# Design review of a nanobody against an Aureispira DUF7793 protein

The target was a DUF7793 domain-containing protein from Aureispira.

Target sequence: MEYSTRSLKIIVRPDNIVEVSTRKDWDQPDTLETAKENAEAMQKIIRGKRMAVLSYVPDQYISKDVMAYYDSIESDEVANALIANSFGAKLIVNAFLRLTGRSLGSTEKGKGPMKVFSKKEEAVRWLLEILAETK

Starting nanobody, numbered sequentially along the chain: QVQLQESGGGLVQAGGSLRLSCAASGRTSDIFVFGWFRQAPGKEREFVAAIDWDSGDTNYADSVKGRFTISRDNAKNTVYLQMNSLKPEDTAVYYCAAGLIAVKEEQYEYWGQGTQVTVSS

Every structure and effect on binding described here was computed, not measured.

## D54G

The first mutant removed the side chain of binder Asp54 in CDR2, which lay against target Arg98 and formed a salt bridge with it. Predicted affinity was about the same, and the starting design remained the current lead. Gly54 hardly reached Arg98, and binder Ile31 lost its backbone hydrogen bond to that arginine. Binder Asp52 took over the salt bridge, which may have offset the losses.

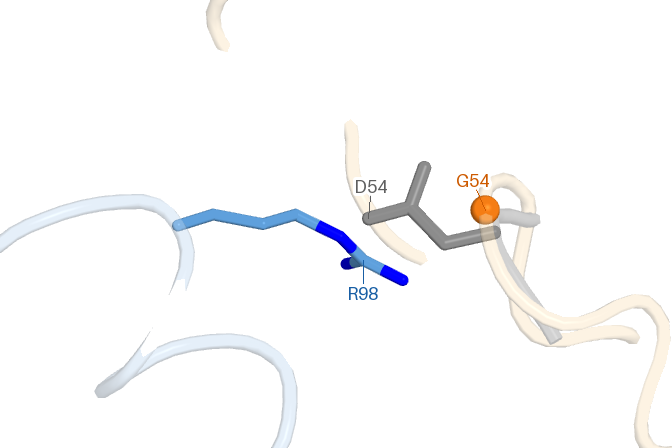
D54G beside target Arg98, with the old side chain in gray, the new one in orange and the target in blue. Here and below, any dashes link polar atoms that lie close in one sampled model; the text follows the consensus of the predictions, so the two can differ.

## D30Q/A50M/K104T

Binder Asp30 in CDR1 grazed target Lys64, Ala50 in CDR2 rested against target Phe87, and Lys104 in CDR3 had no steady partner. Replacing all three made predicted affinity far lower, and the mutant was dropped. It could not be placed reliably on the target. Methionine may have been too long for the space beside Phe87, but that edit was not tested alone.

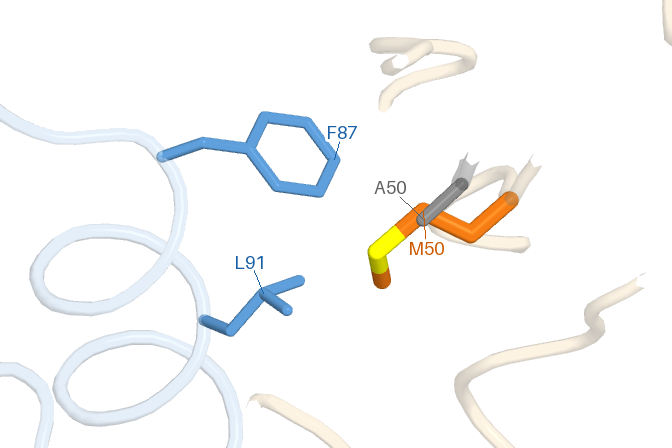
A50M with target Phe87 and Leu91.

## V33A

This edit shortened binder Val33 in CDR1, which touched the target's helical residues Phe87 and Leu91. Predicted affinity fell, so valine stayed. Ala33 still met Leu91 but no longer reached Phe87, suggesting that valine's branch was needed to span this hydrophobic patch.

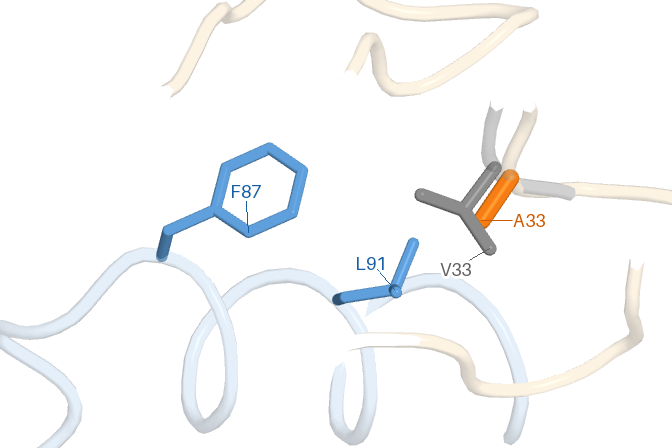
V33A with target Phe87 and Leu91.

## L100F

Binder Leu100 in CDR3, which leaned on target Lys64, became phenylalanine. The mutant had higher predicted affinity and became the current lead. Phe100 kept Lys64 and also reached target Ser63, Met67 and Leu99. Elsewhere, binder Ser55 gained a hydrogen bond to target Asn94, and binder Ile101 met target Leu91. The broad ring probably covered more of the nonpolar surface formed by the methionine, the leucine and the lysine's hydrocarbon stem.

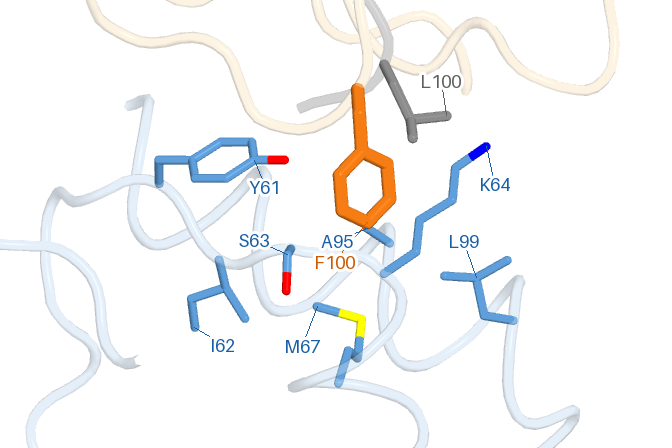
L100F among target residues including Ser63, Lys64, Met67 and Leu99.

## I101L

Binder Ile101 in CDR3 sat among target Tyr61, Leu91, Ile92 and Ala95. Exchanging it for its isomer leucine lowered predicted affinity, and the current lead was unchanged. Leu101 kept those partners and added target Ile62, while contacts shifted around it. Binder Phe100 traded target Met67 for Tyr61, and binder Ser29 lost a backbone hydrogen bond to target Arg98. Leucine may have fitted less well with the surrounding binder residues as they then stood, although the contacts gave no clear cause.

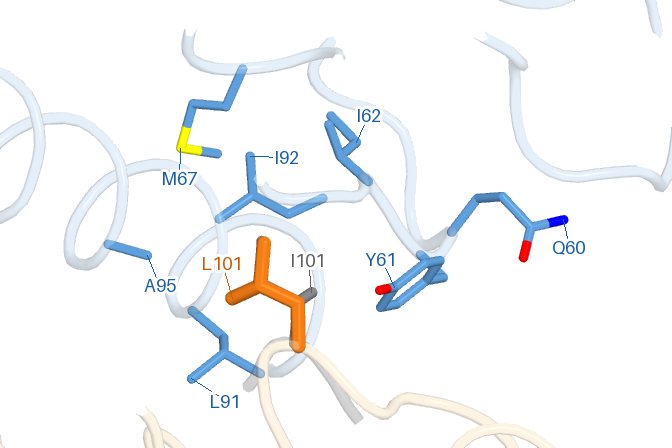
I101L among target residues including Tyr61, Ile62, Leu91, Ile92 and Ala95.

## D52W/D57W/F100Y

Binder Asp52 touched target Phe87 and Leu91 and hydrogen-bonded to Asn94, while binder Asp57 also lay against Phe87. Both became tryptophan, and Phe100, which contacted target Ser63, Lys64, Met67 and Leu99, became tyrosine. Predicted affinity dropped sharply, and none of the edits was kept. No dependable bound arrangement emerged. The bulky indoles could have crowded Phe87 and displaced the bond to Asn94, though their effects were not separated from the tyrosine's.

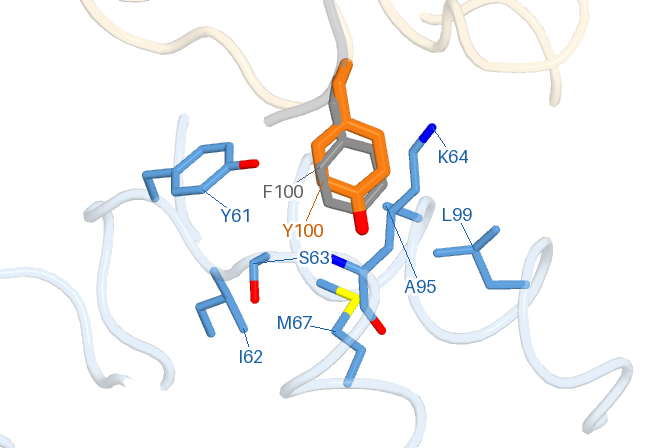
F100Y with target residues including Ser63, Lys64, Met67 and Leu99.

## N59Y

Tyrosine replaced binder Asn59, another CDR2 neighbor of target Phe87. The result was lower predicted affinity, so asparagine was retained. Tyr59 still touched Phe87 and found no new partner. Binder Ser29 lost its bond to target Arg98 and Phe100 left target Met67, while contacts formed elsewhere, including binder Asp30 with target Lys64. A larger ring beside Phe87 may have nudged the nanobody into a less favorable position.

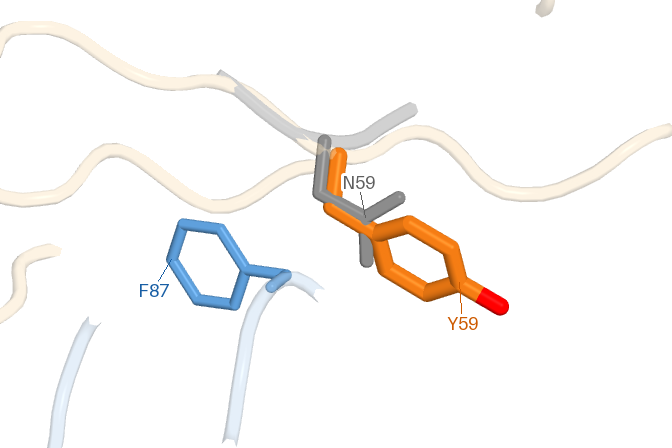
N59Y beside target Phe87.

## S55A

This edit removed the hydroxyl of binder Ser55 in CDR2, a residue that hydrogen-bonded to target Asn94. Predicted affinity barely moved, and the current lead stood. Ala55 only skimmed Asn94, so the bond seemed to be worth little, perhaps because water could replace it. Binder Phe100 again left target Met67, which suggested that this loss alone did not explain the earlier declines.

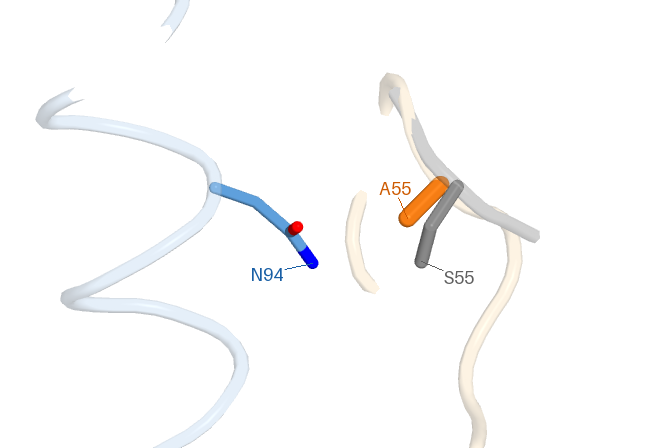
S55A beside target Asn94.

## D54Y

Binder Asp54, still salt-bridged to target Arg98, was changed to tyrosine. There was no appreciable change in predicted affinity, and aspartate stayed. Tyr54 lay against Arg98, while binder Ser29 and Ile31 lost their backbone hydrogen bonds to it. Aromatic contact with the arginine may have compensated for the lost polar interactions. Together with D54G, this implied that position 54 did not need a negative charge.

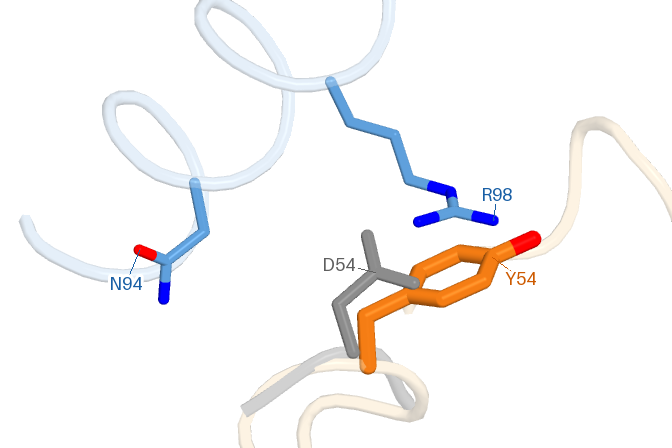
D54Y with target Asn94 and Arg98.

## F32L/I101L/Q107E

This mutant combined edits in CDR1 and CDR3. Binder Phe32 had touched target Ala95, Arg98 and Leu99, binder Ile101 had touched target Tyr61, Leu91, Ile92 and Ala95, and binder Gln107 had rested on Tyr61. Predicted affinity rose, and all three edits entered the current lead.

Leu32 lay along the target helix at Leu91, Asn94, Ala95 and Arg98. Leu101 again added target Ile62, and Glu107 stayed on Tyr61. Binder Phe100 gained target Ala95 while leaving Ser63 and Met67, binder Val103 met target Asp59, and binder Ser55 lost its bond to Asn94. Since I101L alone had been unfavorable, its companions apparently either outweighed it or changed its fit. The smaller residue at 32 may have let the loops settle together, but no single edit could be credited.

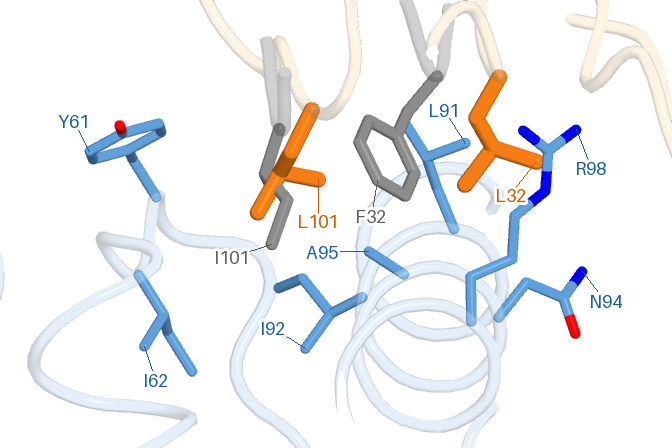
I101L and F32L with target residues including Tyr61, Ile62, Leu91, Ala95 and Arg98.

## G99A

Binder Gly99 in CDR3, which made no lasting contact with the target, became alanine. Predicted affinity was higher, and the edit was carried forward. Ala99 had no steady target partner either, so contacts did not explain the gain. Alanine permits fewer backbone conformations than glycine and may have steadied the loop carrying Phe100 and Leu101, or its methyl group may have filled a gap within the nanobody.

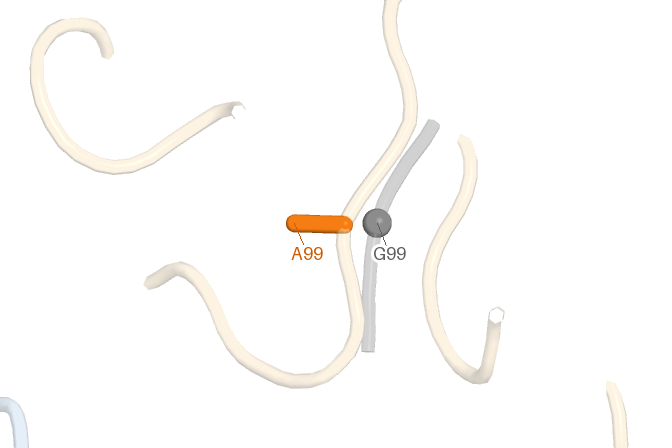
G99A, with no target residue close enough to be drawn.

## L101Q

Glutamine was put in place of binder Leu101, which nestled among target Tyr61, Ile62, Leu91, Ile92 and Ala95. Predicted affinity came out lower, and leucine was kept. Gln101 held on to Tyr61 and Leu91 and hydrogen-bonded to the backbone of Ile62, but it lost the packing against Ile62, Ile92 and Ala95. The new bond probably could not repay that loss and the cost of taking an amide out of water.

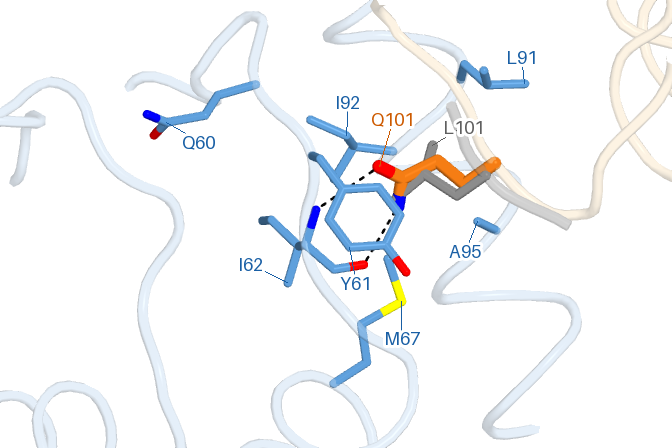
L101Q among target residues including Tyr61, Ile62, Leu91, Ile92 and Ala95.

## E106D

Binder Glu106 in CDR3 had no persistent target partner and was shortened to aspartate. This left predicted affinity essentially level, and the edit was not adopted. Asp106 also stayed clear of the target. Keeping the same charge at a position outside the contact surface presumably disturbed little.

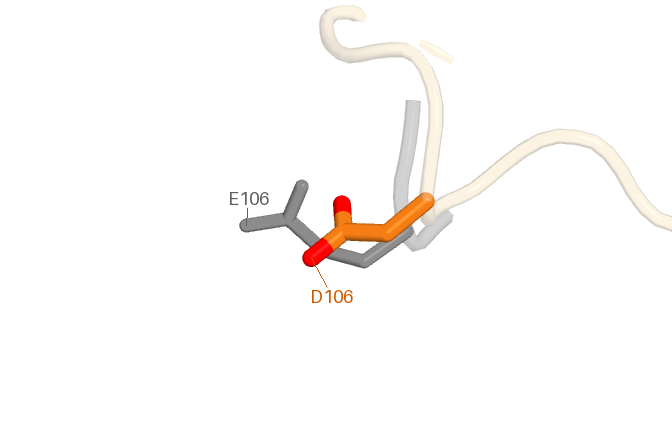
E106D, with no target residue near enough to be shown.

## E107W

Binder Glu107, which rested on target Tyr61, became tryptophan. The mutant fell below the current lead in predicted affinity and was set aside. Trp107 touched target Gln60 as well as Tyr61, and binder Val103 moved from target Asp59 to Gly88. The large ring may have shifted CDR3 along this partly polar target loop, at a cost that the added contact did not cover.

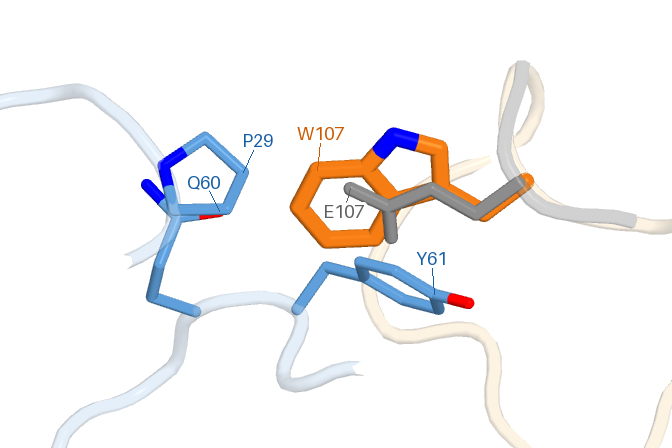
E107W with target Pro29, Gln60 and Tyr61.

## S55T

Binder Ser55, by now only brushing target Asn94, was replaced by threonine. Predicted affinity was much as before, and serine remained. Thr55 made the same marginal contact. As with S55A, the position appeared indifferent to which small side chain it carried.

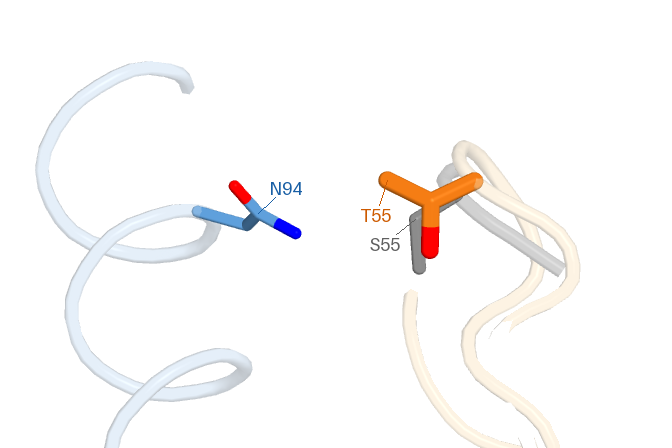
S55T beside target Asn94.

## I51V/F100Y/V103I

Before these edits, binder Ile51 in CDR2 grazed target Phe87, binder Phe100 lay against target Lys64, Ala95, Arg98 and Leu99, and binder Val103 touched target Asp59. The mutant roughly matched the current lead in predicted affinity and did not replace it.

Val51 remained at the fringe of Phe87. Tyr100 stayed against Lys64, Ala95 and Arg98 and hydrogen-bonded to the backbone of Ala95 and Leu99. Ile103 kept Asp59 and extended to target Gln60, Tyr61, Gly88 and Ile92. The cost of stripping water from the hydroxyl may have cancelled the new bonds, or the edits may have offset one another. Tolerance of Tyr100 here also pointed toward the tryptophans as the likelier problem in D52W/D57W/F100Y.

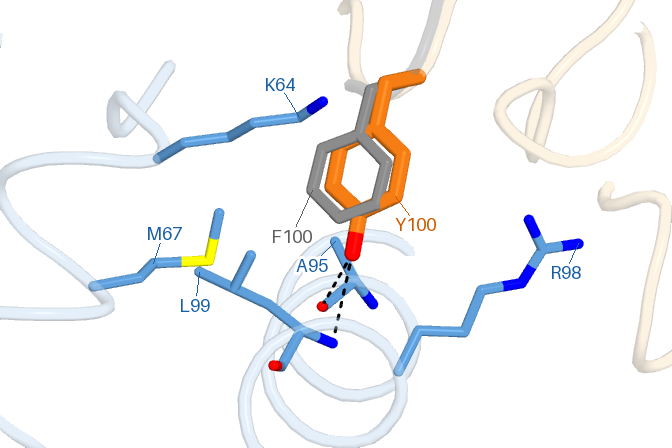
F100Y with target Lys64, Met67, Ala95, Arg98 and Leu99.

## I31N/I51A/D52E

Binder Ile31 in CDR1 made a backbone hydrogen bond to target Arg98, and binder Ile51 skimmed target Phe87. Binder Asp52 contacted target Phe87 and Leu91 and hydrogen-bonded to Asn94. With all three replaced, predicted affinity was much lower, and the current lead was retained. The modelled placement was too uncertain for contacts to be read. Glutamate may have been too long for the Asp52 site, or losing the isoleucines may have loosened the loops' internal support.

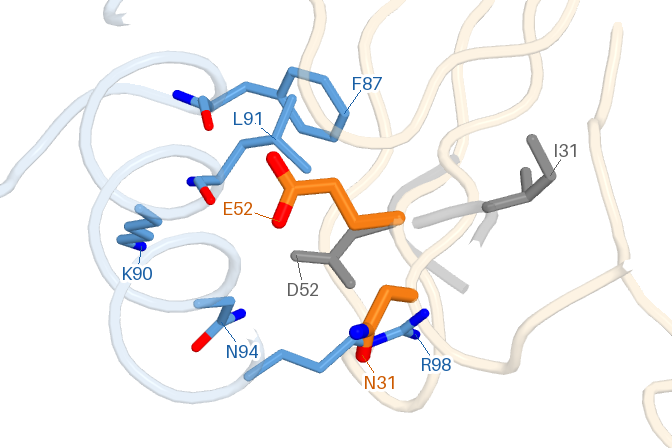
I31N and D52E laid onto the earlier design's pose, with target Phe87, Lys90, Leu91, Asn94 and Arg98.

## D30Y/W53E/A102M

These edits changed binder residues with only glancing contacts: Asp30 with target Lys64 and Arg98, Trp53 in CDR2 with Arg98, and Ala102 in CDR3 with target Leu91. A large fall in predicted affinity followed, and the mutant was discarded. It had no well-defined position on the target, so the cause remained open. Trp53 may have supported the loop structure, methionine may have crowded Leu91, or Asp30 may have supplied a useful charge near the basic residues.

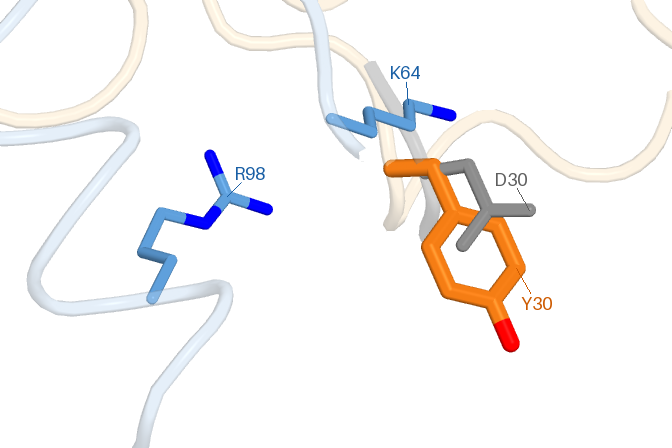
D30Y with target Lys64 and Arg98.

## F32L/G99A/L100F/I101L/Q107E

The best design accumulated L100F, then F32L/I101L/Q107E, then G99A. Its predicted affinity was far higher than that of the starting nanobody, and its interface was modelled with confidence.

Final sequence: QVQLQESGGGLVQAGGSLRLSCAASGRTSDILVFGWFRQAPGKEREFVAAIDWDSGDTNYADSVKGRFTISRDNAKNTVYLQMNSLKPEDTAVYYCAAAFLAVKEEEYEYWGQGTQVTVSS

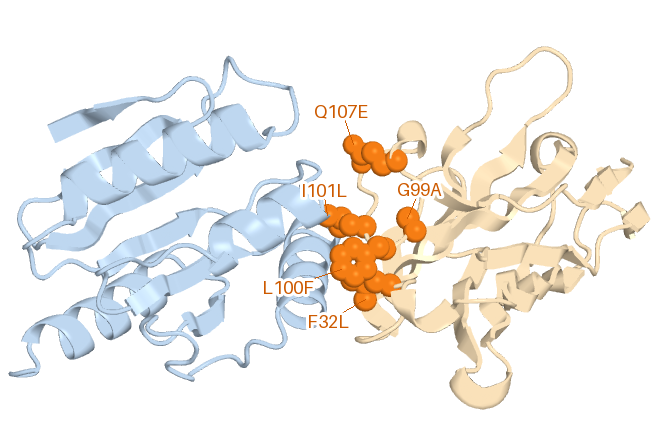
The whole final complex, with the target in pale blue, the binder in pale orange and the side chains that differ from the start as orange spheres.

## What the predictions favored against this target

The predictions favored hydrophobic CDR3 side chains on the surface running from target Tyr61 and Lys64 to the helix bearing Leu91, Ile92, Ala95 and Leu99. Binder position 100 did better with phenylalanine than leucine, and tyrosine was tolerated in one combination. Position 101 called for an aliphatic residue over a polar one, with leucine improving the design only in the company of Leu32 and Glu107. Alanine was preferred to glycine at binder position 99, possibly because it supported the loop.

Around target Phe87 and Leu91, the favored binder residues were compact: Val33, Ala50, Asp52, Asp57 and Asn59, with Asp52 also hydrogen-bonding to target Asn94. Trimming Val33 lowered predicted affinity, as did every mutant that enlarged one of the others, although only N59Y tested enlargement alone. Target Arg98 was held by backbone hydrogen bonds from binder Ser29 and Ile31 and by a replaceable salt bridge from Asp54. Binder positions 54, 55 and 106 accepted the substitutions tried without predicted benefit.

The predictions argued against adding bulk beside target Phe87, putting glutamine at binder position 101 or placing tryptophan at 107. They also gave reason for caution in making several drastic edits at once, even at residues that scarcely met the target. Additional contacts or hydrogen bonds did not by themselves mean higher predicted affinity.